# Side-chain swaps in a minibinder for an Actinoplanes PRC-barrel protein

The target was a PRC-barrel domain-containing protein from Actinoplanes solisilvae, possibly a single domain of it, and the binder was a helical miniprotein of 73 residues.

Target sequence: MRLTEIDGRRVMAAGTAVTVGRVAGVVIDPRQGIVVALRVKGAPSGDTLRWADVSGIGADAVMVASPDAVGEAVDRTAEILGTKHEFVGKRLLTDTGSDLGLVIDVAFDEQDGAVTALHTEDGRIGDADLIGCGSYGVVVRRHA

Starting design: SKEARRLLALLLGYWGEGMEEELAKLLRELAKELNISEIKTMAREMGNTDEQIEDFIKDLRKFAKEAGIPVNQ

Backbone model:
Amino acid sequence: MRLTEIDGRRVMAAGTAVTVGRVAGVVIDPRQGIVVALRVKGAPSGDTLRWADVSGIGADAVMVASPDAVGEAVDRTAEILGTKHEFVGKRLLTDTGSDLGLVIDVAFDEQDGAVTALHTEDGRIGDADLIGCGSYGVVVRRHA
Amino acid sequence: SKEARRLLALLLGYWGEGMEEELAKLLRELAKELNISEIKTMAREMGNTDEQIEDFIKDLRKFAKEAGIPVNQ
Repeated sequence: MRLTEIDGRRVMAAGTAVTVGRVAGVVIDPRQGIVVALRVKGAPSGDTLRWADVSGIGADAVMVASPDAVGEAVDRTAEILGTKHEFVGKRLLTDTGSDLGLVIDVAFDEQDGAVTALHTEDGRIGDADLIGCGSYGVVVRRHA
Repeated sequence: SKEARRLLALLLGYWGEGMEEELAKLLRELAKELNISEIKTMAREMGNTDEQIEDFIKDLRKFAKEAGIPVNQ
């Protein structure tokens, strides 16, 4: 799953066919290399859906158990949202200072949210561990 | 140097993640090798735009002043 594939998908409550809102962004914790939340627009209950509260991902929708799953950002998610946390548009650097290109997308596992690759204008980087996503760059350590 | 390049990459990637003690250690070591002009040149070599570099240097000067880290021009 990529950020550009999940962005704009409907968030729907199971069993009611009610659209709760739409995905407006993905919150990644760069220290753990995982998706921790989705940003949601158009939901009356809030603007944040914890990744753990996603019950499934269909072709056209992100599924939750109830509309109550969309709420406020708290704890680590709120901390990340207070930073320039977005990956797309930043330079991808190695921890040795090599420029790997401009980040255009991020791939992650649909099951556990683990970041699996960074997509740049020059290709896919899947052989690296995420180290940081700061205001001025995304940093990875390439595998040996 | 390769070490200066490594230090700058980590500064760019950790900036604003709430790692102030780590940032201070990295900057203190980087400032031993590079002045501001050299930091700008290296950031450009890493693909940063002029606008990104100017914003970074403003942040870096402010942080250095608050942390008591001397950085040469």

Every structure and binding effect described here was predicted by computer, and none was measured.

The starting design laid helix 1 across the target's Leu93 and Gly97. The end of that helix and the following loop formed backbone hydrogen bonds with the target stretch from Cys133 to Gly137. The binder's Met46, on helix 3, also rested on Leu93 and Gly97, while its Asp55, Phe56 and Asp59, on helix 4, gathered around the target's Tyr136. A script chose the swaps, which all refer to binder positions, and each candidate was built on the running best and compared with it.

## Around Leu93 and Tyr136

Scored the L12Q variant; predicted verdict: strongly detrimental. The binder's Leu12, in helix 1, had packed against the target's Leu93 and Tyr136 while its backbone bonded to Tyr136 and Gly137. With glutamine, no reliable bound arrangement emerged. A polar amide was probably a poor fit between those largely nonpolar side chains.

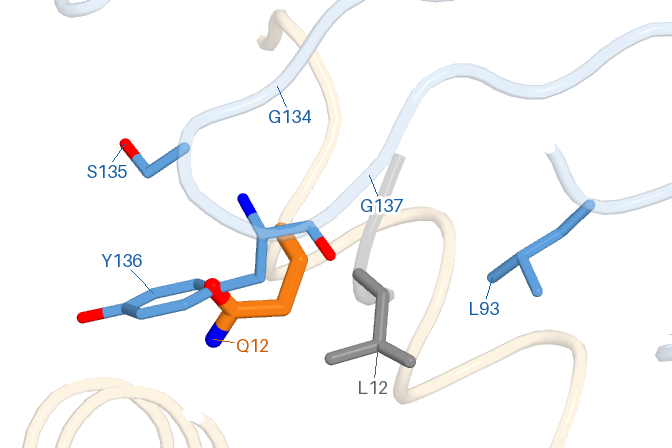
L12Q laid onto the earlier pose near the target's Leu93, Tyr136 and Gly137, with the old side chain gray, the new one orange and target residues blue. Only one of the repeated predictions is pictured each time, with dashes for its possible hydrogen bonds; the text goes by what most predictions agree on, which may be fewer bonds.

I'd call E17S with M46D a heavy loser for predicted binding. The binder's loop residue Glu17 had hydrogen-bonded to the target's Arg31 and to the backbone of Cys133 and Gly134, and Met46 had covered the target's Leu93 and Gly97. The double variant could not be placed with confidence. It both removed a polar network and put a charge on a nonpolar patch, and this candidate alone could not separate the two.

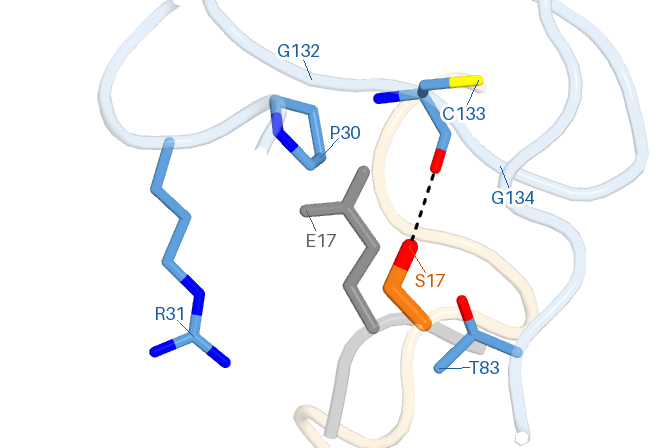
E17S beside the target's Arg31, Thr83, Cys133 and Gly134.

Swapping in R5I left the binder a much weaker binder in the prediction. Arg5, early in helix 1, had lain against the target's Gly97 and hydrogen-bonded to its backbone. With isoleucine the docking became uncertain, perhaps because a short, branched side chain lacked arginine's reach and polar tip.

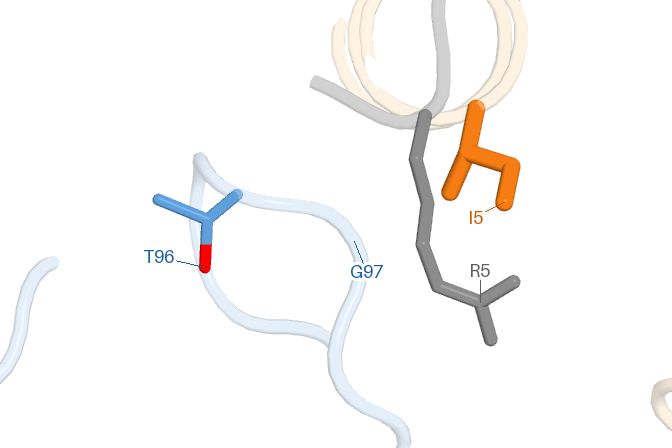
R5I beside the target's Thr96 and Gly97.

F56V appeared to impair modelled binding severely. Phe56, in the binder's helix 4, had packed on the target's Tyr136, and the valine variant found no dependable pose. Valine likely offered the tyrosine too little surface, and it may also have left a gap among the binder's own helices. The starting design was still the running best.

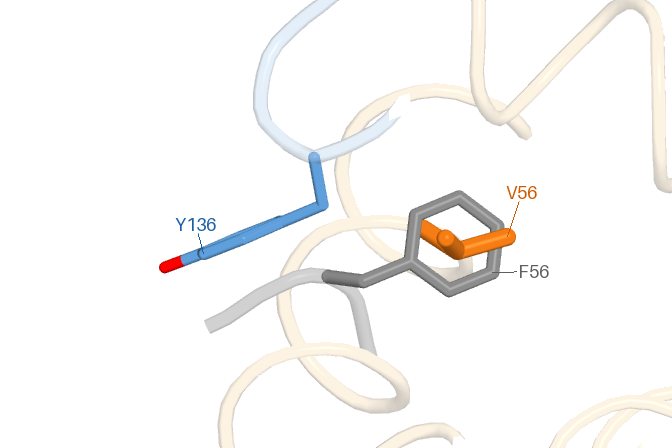
F56V next to the target's Tyr136.

## The Cys133 to Gly137 stretch

Scored E17S on its own; predicted verdict: beneficial, and it became the running best. The binder's Ser17 gave up the glutamate's hydrogen bonds and only grazed the target's Thr83 and Cys133. Fewer contacts did not explain a gain, though holding a carboxylate against the target backbone may have cost more in lost water than it returned. The result pointed to M46D as the likely trouble in the earlier pair.

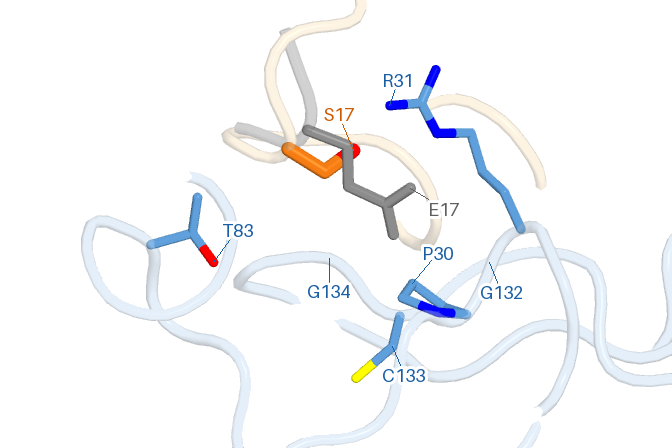
E17S with the target's Arg31, Thr83, Cys133 and Gly134.

I'd call L12A a loser by a wide margin for computed binding. The binder's Ala12 still touched the target's Tyr136 and Gly137 but no longer reached Leu93, and its backbone bonded to Gly134 instead. The binder's Arg5 and Gly13 each lost a hydrogen bond, and its Tyr14 came off the target's Gly132. Taken with L12Q, this suggested that position 12 needed both bulk and nonpolar character to seat the helix.

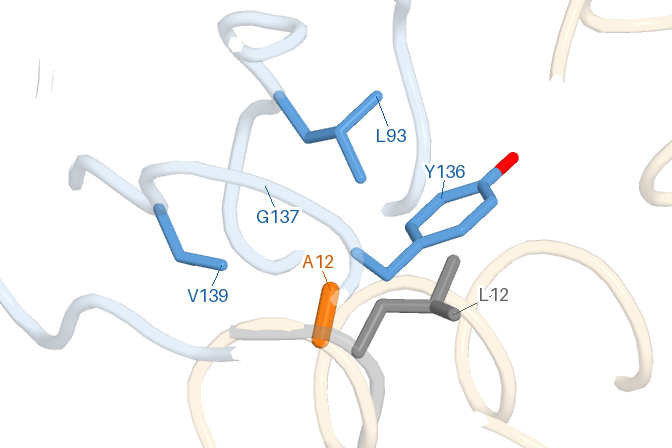
L12A among the target's Leu93, Tyr136, Gly137 and Val139.

Swapping in G13Y was predicted to weaken the binder drastically. Gly13, at the end of helix 1, had made backbone-to-backbone hydrogen bonds with the target's Cys133 and Gly134. The tyrosine variant yielded no trustworthy complex. So close an approach of main chains probably left no room for a ring, and glycine may also have allowed a turn that other residues resist.

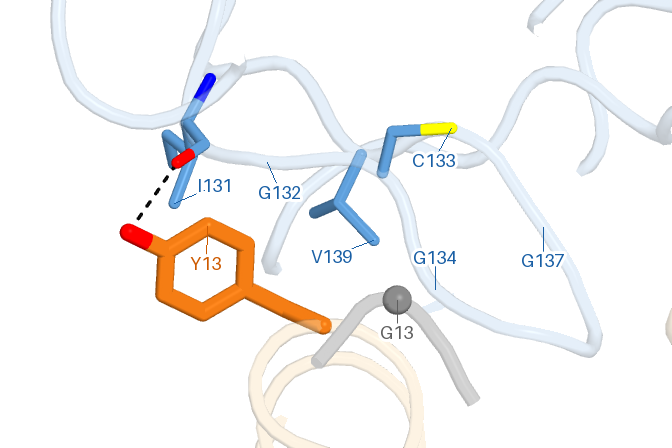
G13Y against the target's Gly132, Cys133, Gly134 and Val139.

R5Y together with L12Q appeared to damage predicted binding badly. The pair replaced the binder's contacts with the target's Gly97 and with Leu93 and Tyr136, and no convincing pose remained. L12Q had already done as much by itself in the starting design, so little could be learned about tyrosine at position 5.

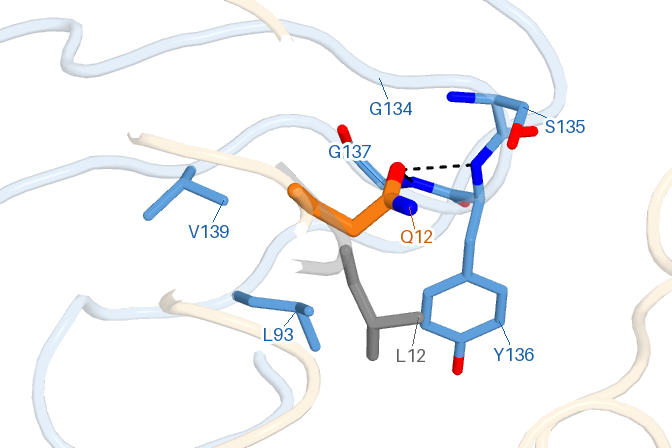
L12Q near the target's Leu93, Tyr136 and Val139.

## The Leu93 to Gly97 patch

Scored the M46L variant; predicted verdict: beneficial, so it joined E17S in the running best. The binder's Leu46 kept methionine's contact with the target's Leu93 but left Gly97. Helix 1 changed its contacts too: Arg6 now packed on the target's Thr96 and Ala9 on Leu93, while Arg5 lost its hydrogen bond to Gly97. A compact nonpolar side chain may have let that helix settle closer, where aspartate would have brought an unwelcome charge. Arg5's hydrogen bond seemed dispensable, so its loss was probably not the whole story of R5I.

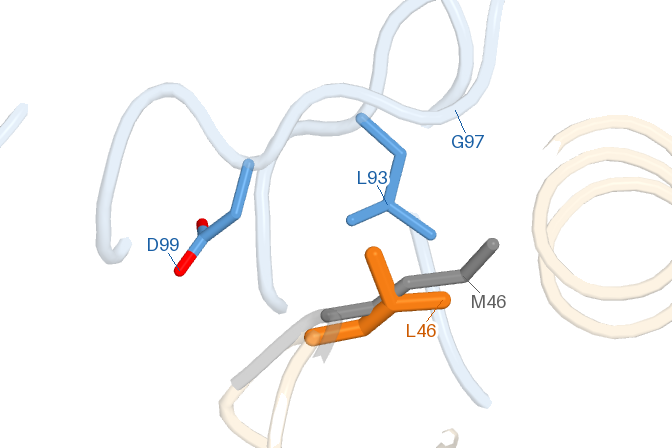
M46L beside the target's Leu93, Gly97 and Asp99.

I'd call R6S a winner for predicted binding, and it was carried forward. The binder's Ser6 stayed against the target's Thr96, as arginine had, and added a hydrogen bond to the backbone of Asp95. A short hydroxyl could plausibly make that bond with little loss of freedom. Elsewhere, the backbone of the binder's Gly47 gained a bond to the target's Arg91, and Leu46 slipped off Leu93.

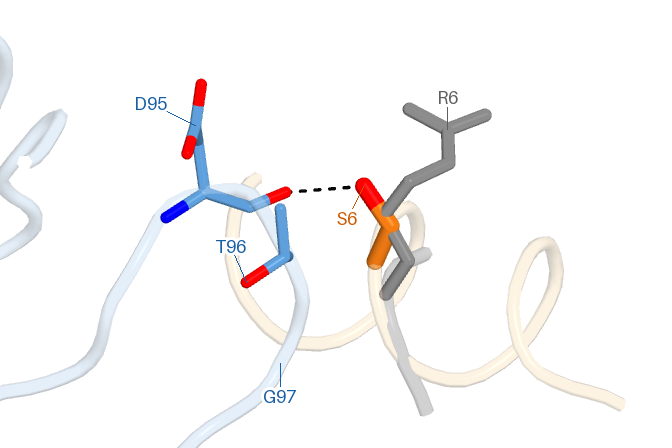
R6S beside the target's Asp95, Thr96 and Gly97.

## The Ser135 and Tyr136 loop and its flanks

Swapping in G13L left a far weaker binder according to the model. Where the binder's Gly13 had paired with the backbone of the target's Cys133 and Gly134, leucine gave no settled pose. An aliphatic side chain did no better than an aromatic one, which again suggested a lack of space.

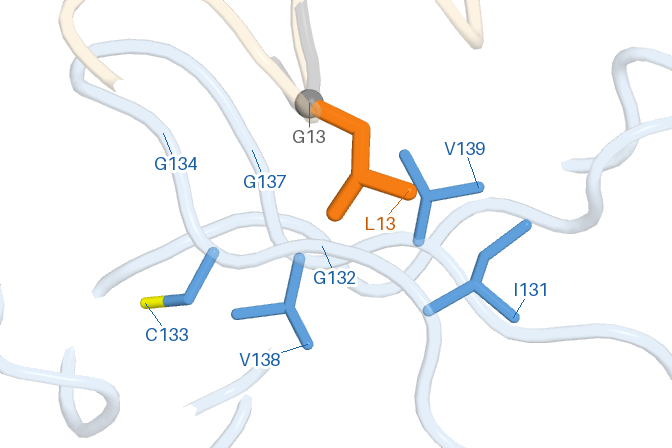
G13L laid onto the earlier pose, with the target's Cys133, Gly134, Gly137 and Val139.

Q52N appeared to have no real effect on predicted binding and was not kept. At this helix 4 position, both amides merely brushed the target's Tyr136. The binder's Gly47 lost its hydrogen bond to the target's Arg91, and Asn48 lost its bond to the Tyr136 backbone, apparently at little cost.

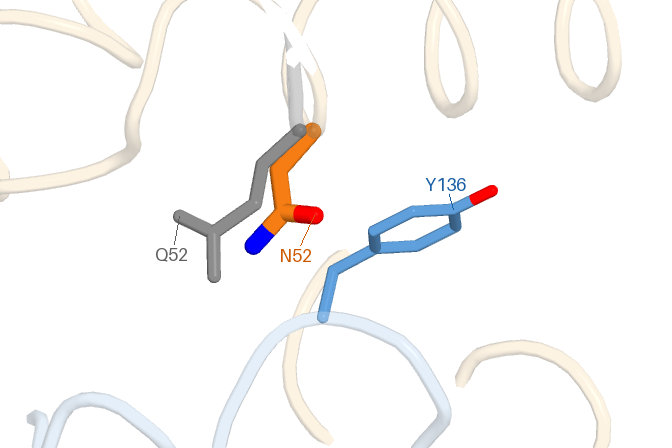
Q52N near the target's Tyr136.

Scored the W15M variant; predicted verdict: strongly detrimental. In the loop after helix 1, Met15 kept tryptophan's backbone bonds to the target's Ser135 and its packing on Tyr136. However, the binder's Leu12 lost its backbone bond to the target's Gly137 and Asn48 its bond to Tyr136, while Gly16 gained one to the target's Lys84. The broad, rigid indole may have braced the loop in a way that flexible methionine could not.

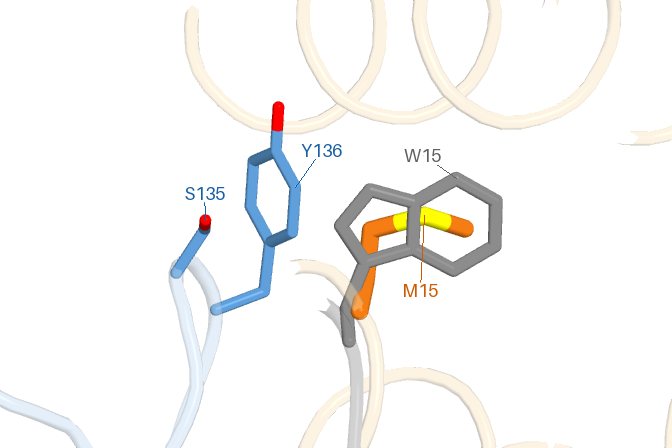
W15M beside the target's Ser135 and Tyr136.

I'd call D55N a loser for modelled binding, though a less severe one. The binder's Asn55 packed on the target's Tyr136 and bonded to it through its backbone, just as aspartate had. Asn48 lost its bond to Tyr136, but that had been harmless with Q52N, so the contacts did not account for the drop. The negative charge may have mattered.

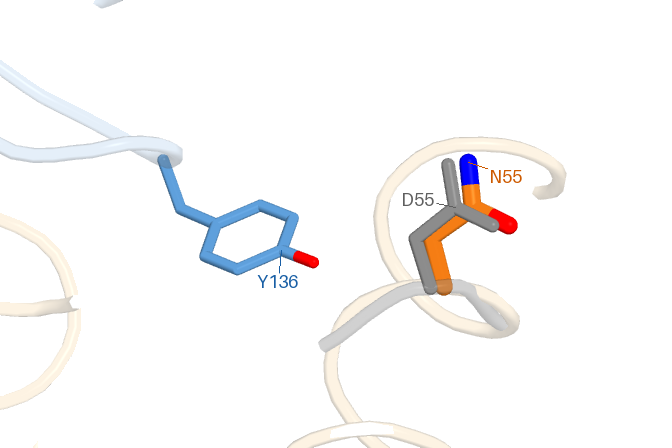
D55N next to the target's Tyr136.

Swapping in E3R and N48Q together made for a stronger binder in the prediction, and both entered the running best. Position 3, in helix 1, had no lasting contact with the target before or after. Gln48, in the loop following helix 3, bonded to the backbone of the target's Tyr136 as asparagine had. The longer amide may have reached more comfortably, or the charge reversal may have suited the acidic target surface nearby, but neither swap was tried alone.

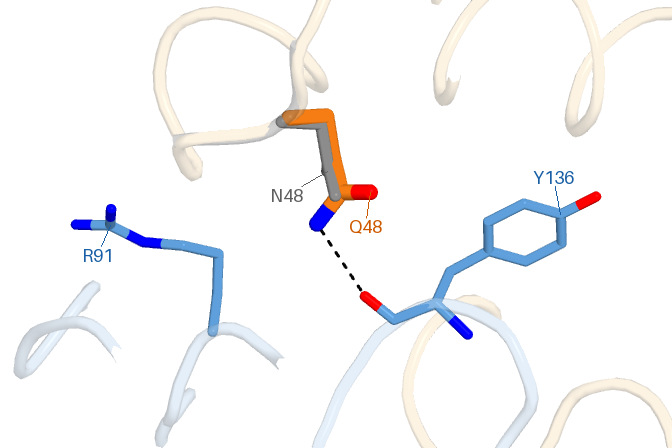
N48Q with the target's Arg91 and Tyr136.

## Along helix 1

A9T appeared to impair computed binding sharply. The binder's Ala9 had packed on the target's Leu93, and threonine touched Gly97 as well. Meanwhile the binder's Ser6 lost its packing on the target's Thr96, and Leu10 came off Asp95. The branched side chain, which is also less suited to helices, probably wedged helix 1 away from that loop.

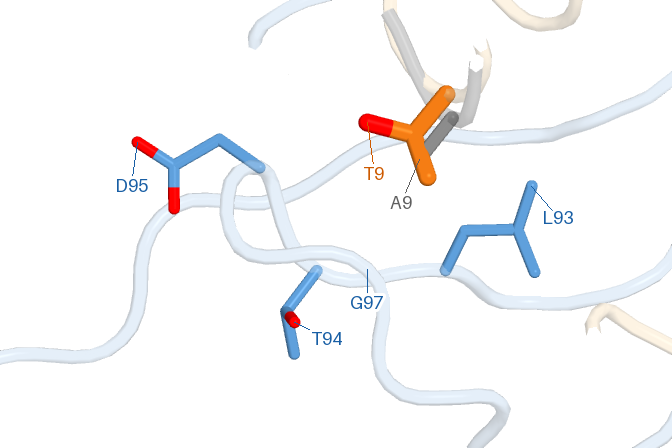
A9T among the target's Leu93, Thr94, Asp95 and Gly97.

Scored the Y14L variant; predicted verdict: inconsequential, and tyrosine stayed. The binder's Tyr14 had been lying on the target's Gly132 and Val139, whereas leucine lay on Ile131. One nonpolar contact seemed to substitute for another, with no clear need for the ring or its hydroxyl.

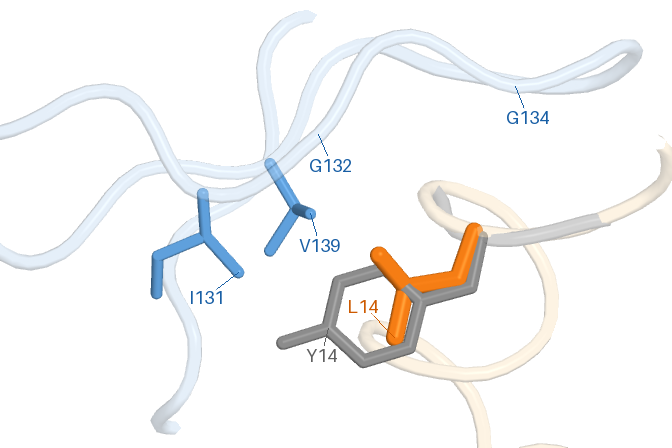
Y14L beside the target's Ile131, Gly132 and Val139.

I'd call R5S with G13W a major loser for predicted binding. The binder's Arg5 had rested on the target's Gly97 and its Gly13 had bonded to Cys133 and Gly134, but the double variant had no credible placement. Tryptophan was the likelier cause, given the other large residues tried at position 13, though the serine may have contributed.

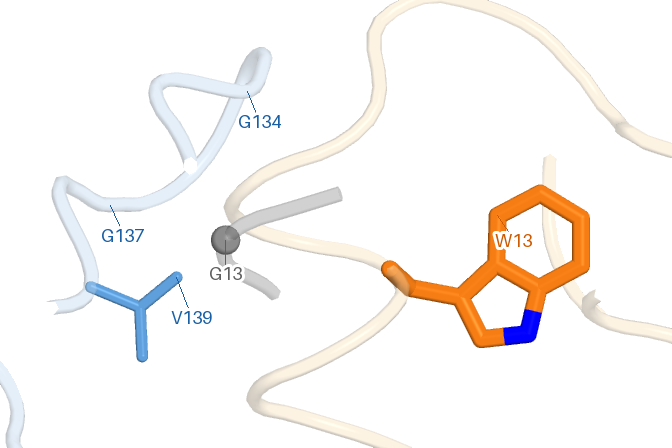
G13W laid onto the earlier pose near the target's Gly134, Gly137 and Val139.

## What this target wants from a binder

The best design overall carried E3R, R6S, E17S, M46L and N48Q. It was predicted to bind far better than the start, with a confidently modelled interface.

Final design: SKRARSLLALLLGYWGSGMEEELAKLLRELAKELNISEIKTMARELGQTDEQIEDFIKDLRKFAKEAGIPVNQ

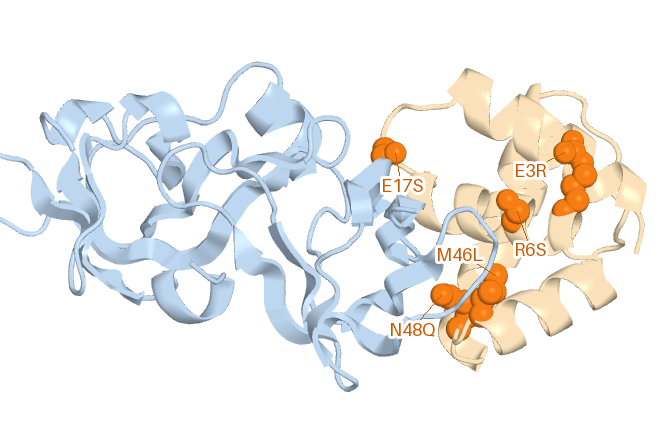
The whole final complex, with the target pale blue, the binder pale orange and the side chains that differ from the start as orange spheres.

The predictions favored a close fit between the end of helix 1 and the target's Cys133 to Gly137 backbone. On the binder, that meant glycine at 13, a bulky nonpolar leucine at 12 to bridge the target's Leu93 and Tyr136, and tryptophan at 15. Around the target's Tyr136, they also favored the binder's aromatic Phe56 and charged Asp55. The binder's Asp59 hydrogen-bonded to that tyrosine but was never varied.

Over the target's Leu93 to Gly97 patch, the preference was for small binder residues, Ser6 and Ala9, flanked by the long Arg5 and nonpolar Leu46. Serine was preferred to glutamate at 17, and Arg3 and Gln48 were supported only as a pair. Positions 14 and 52 each tolerated the one swap tried.

The predictions argued against bulk at 13, branching at 9, a small or polar residue at 12, smaller side chains at 15 or 56, isoleucine at 5, loss of the charge at 55 and, by inference, an acid at 46.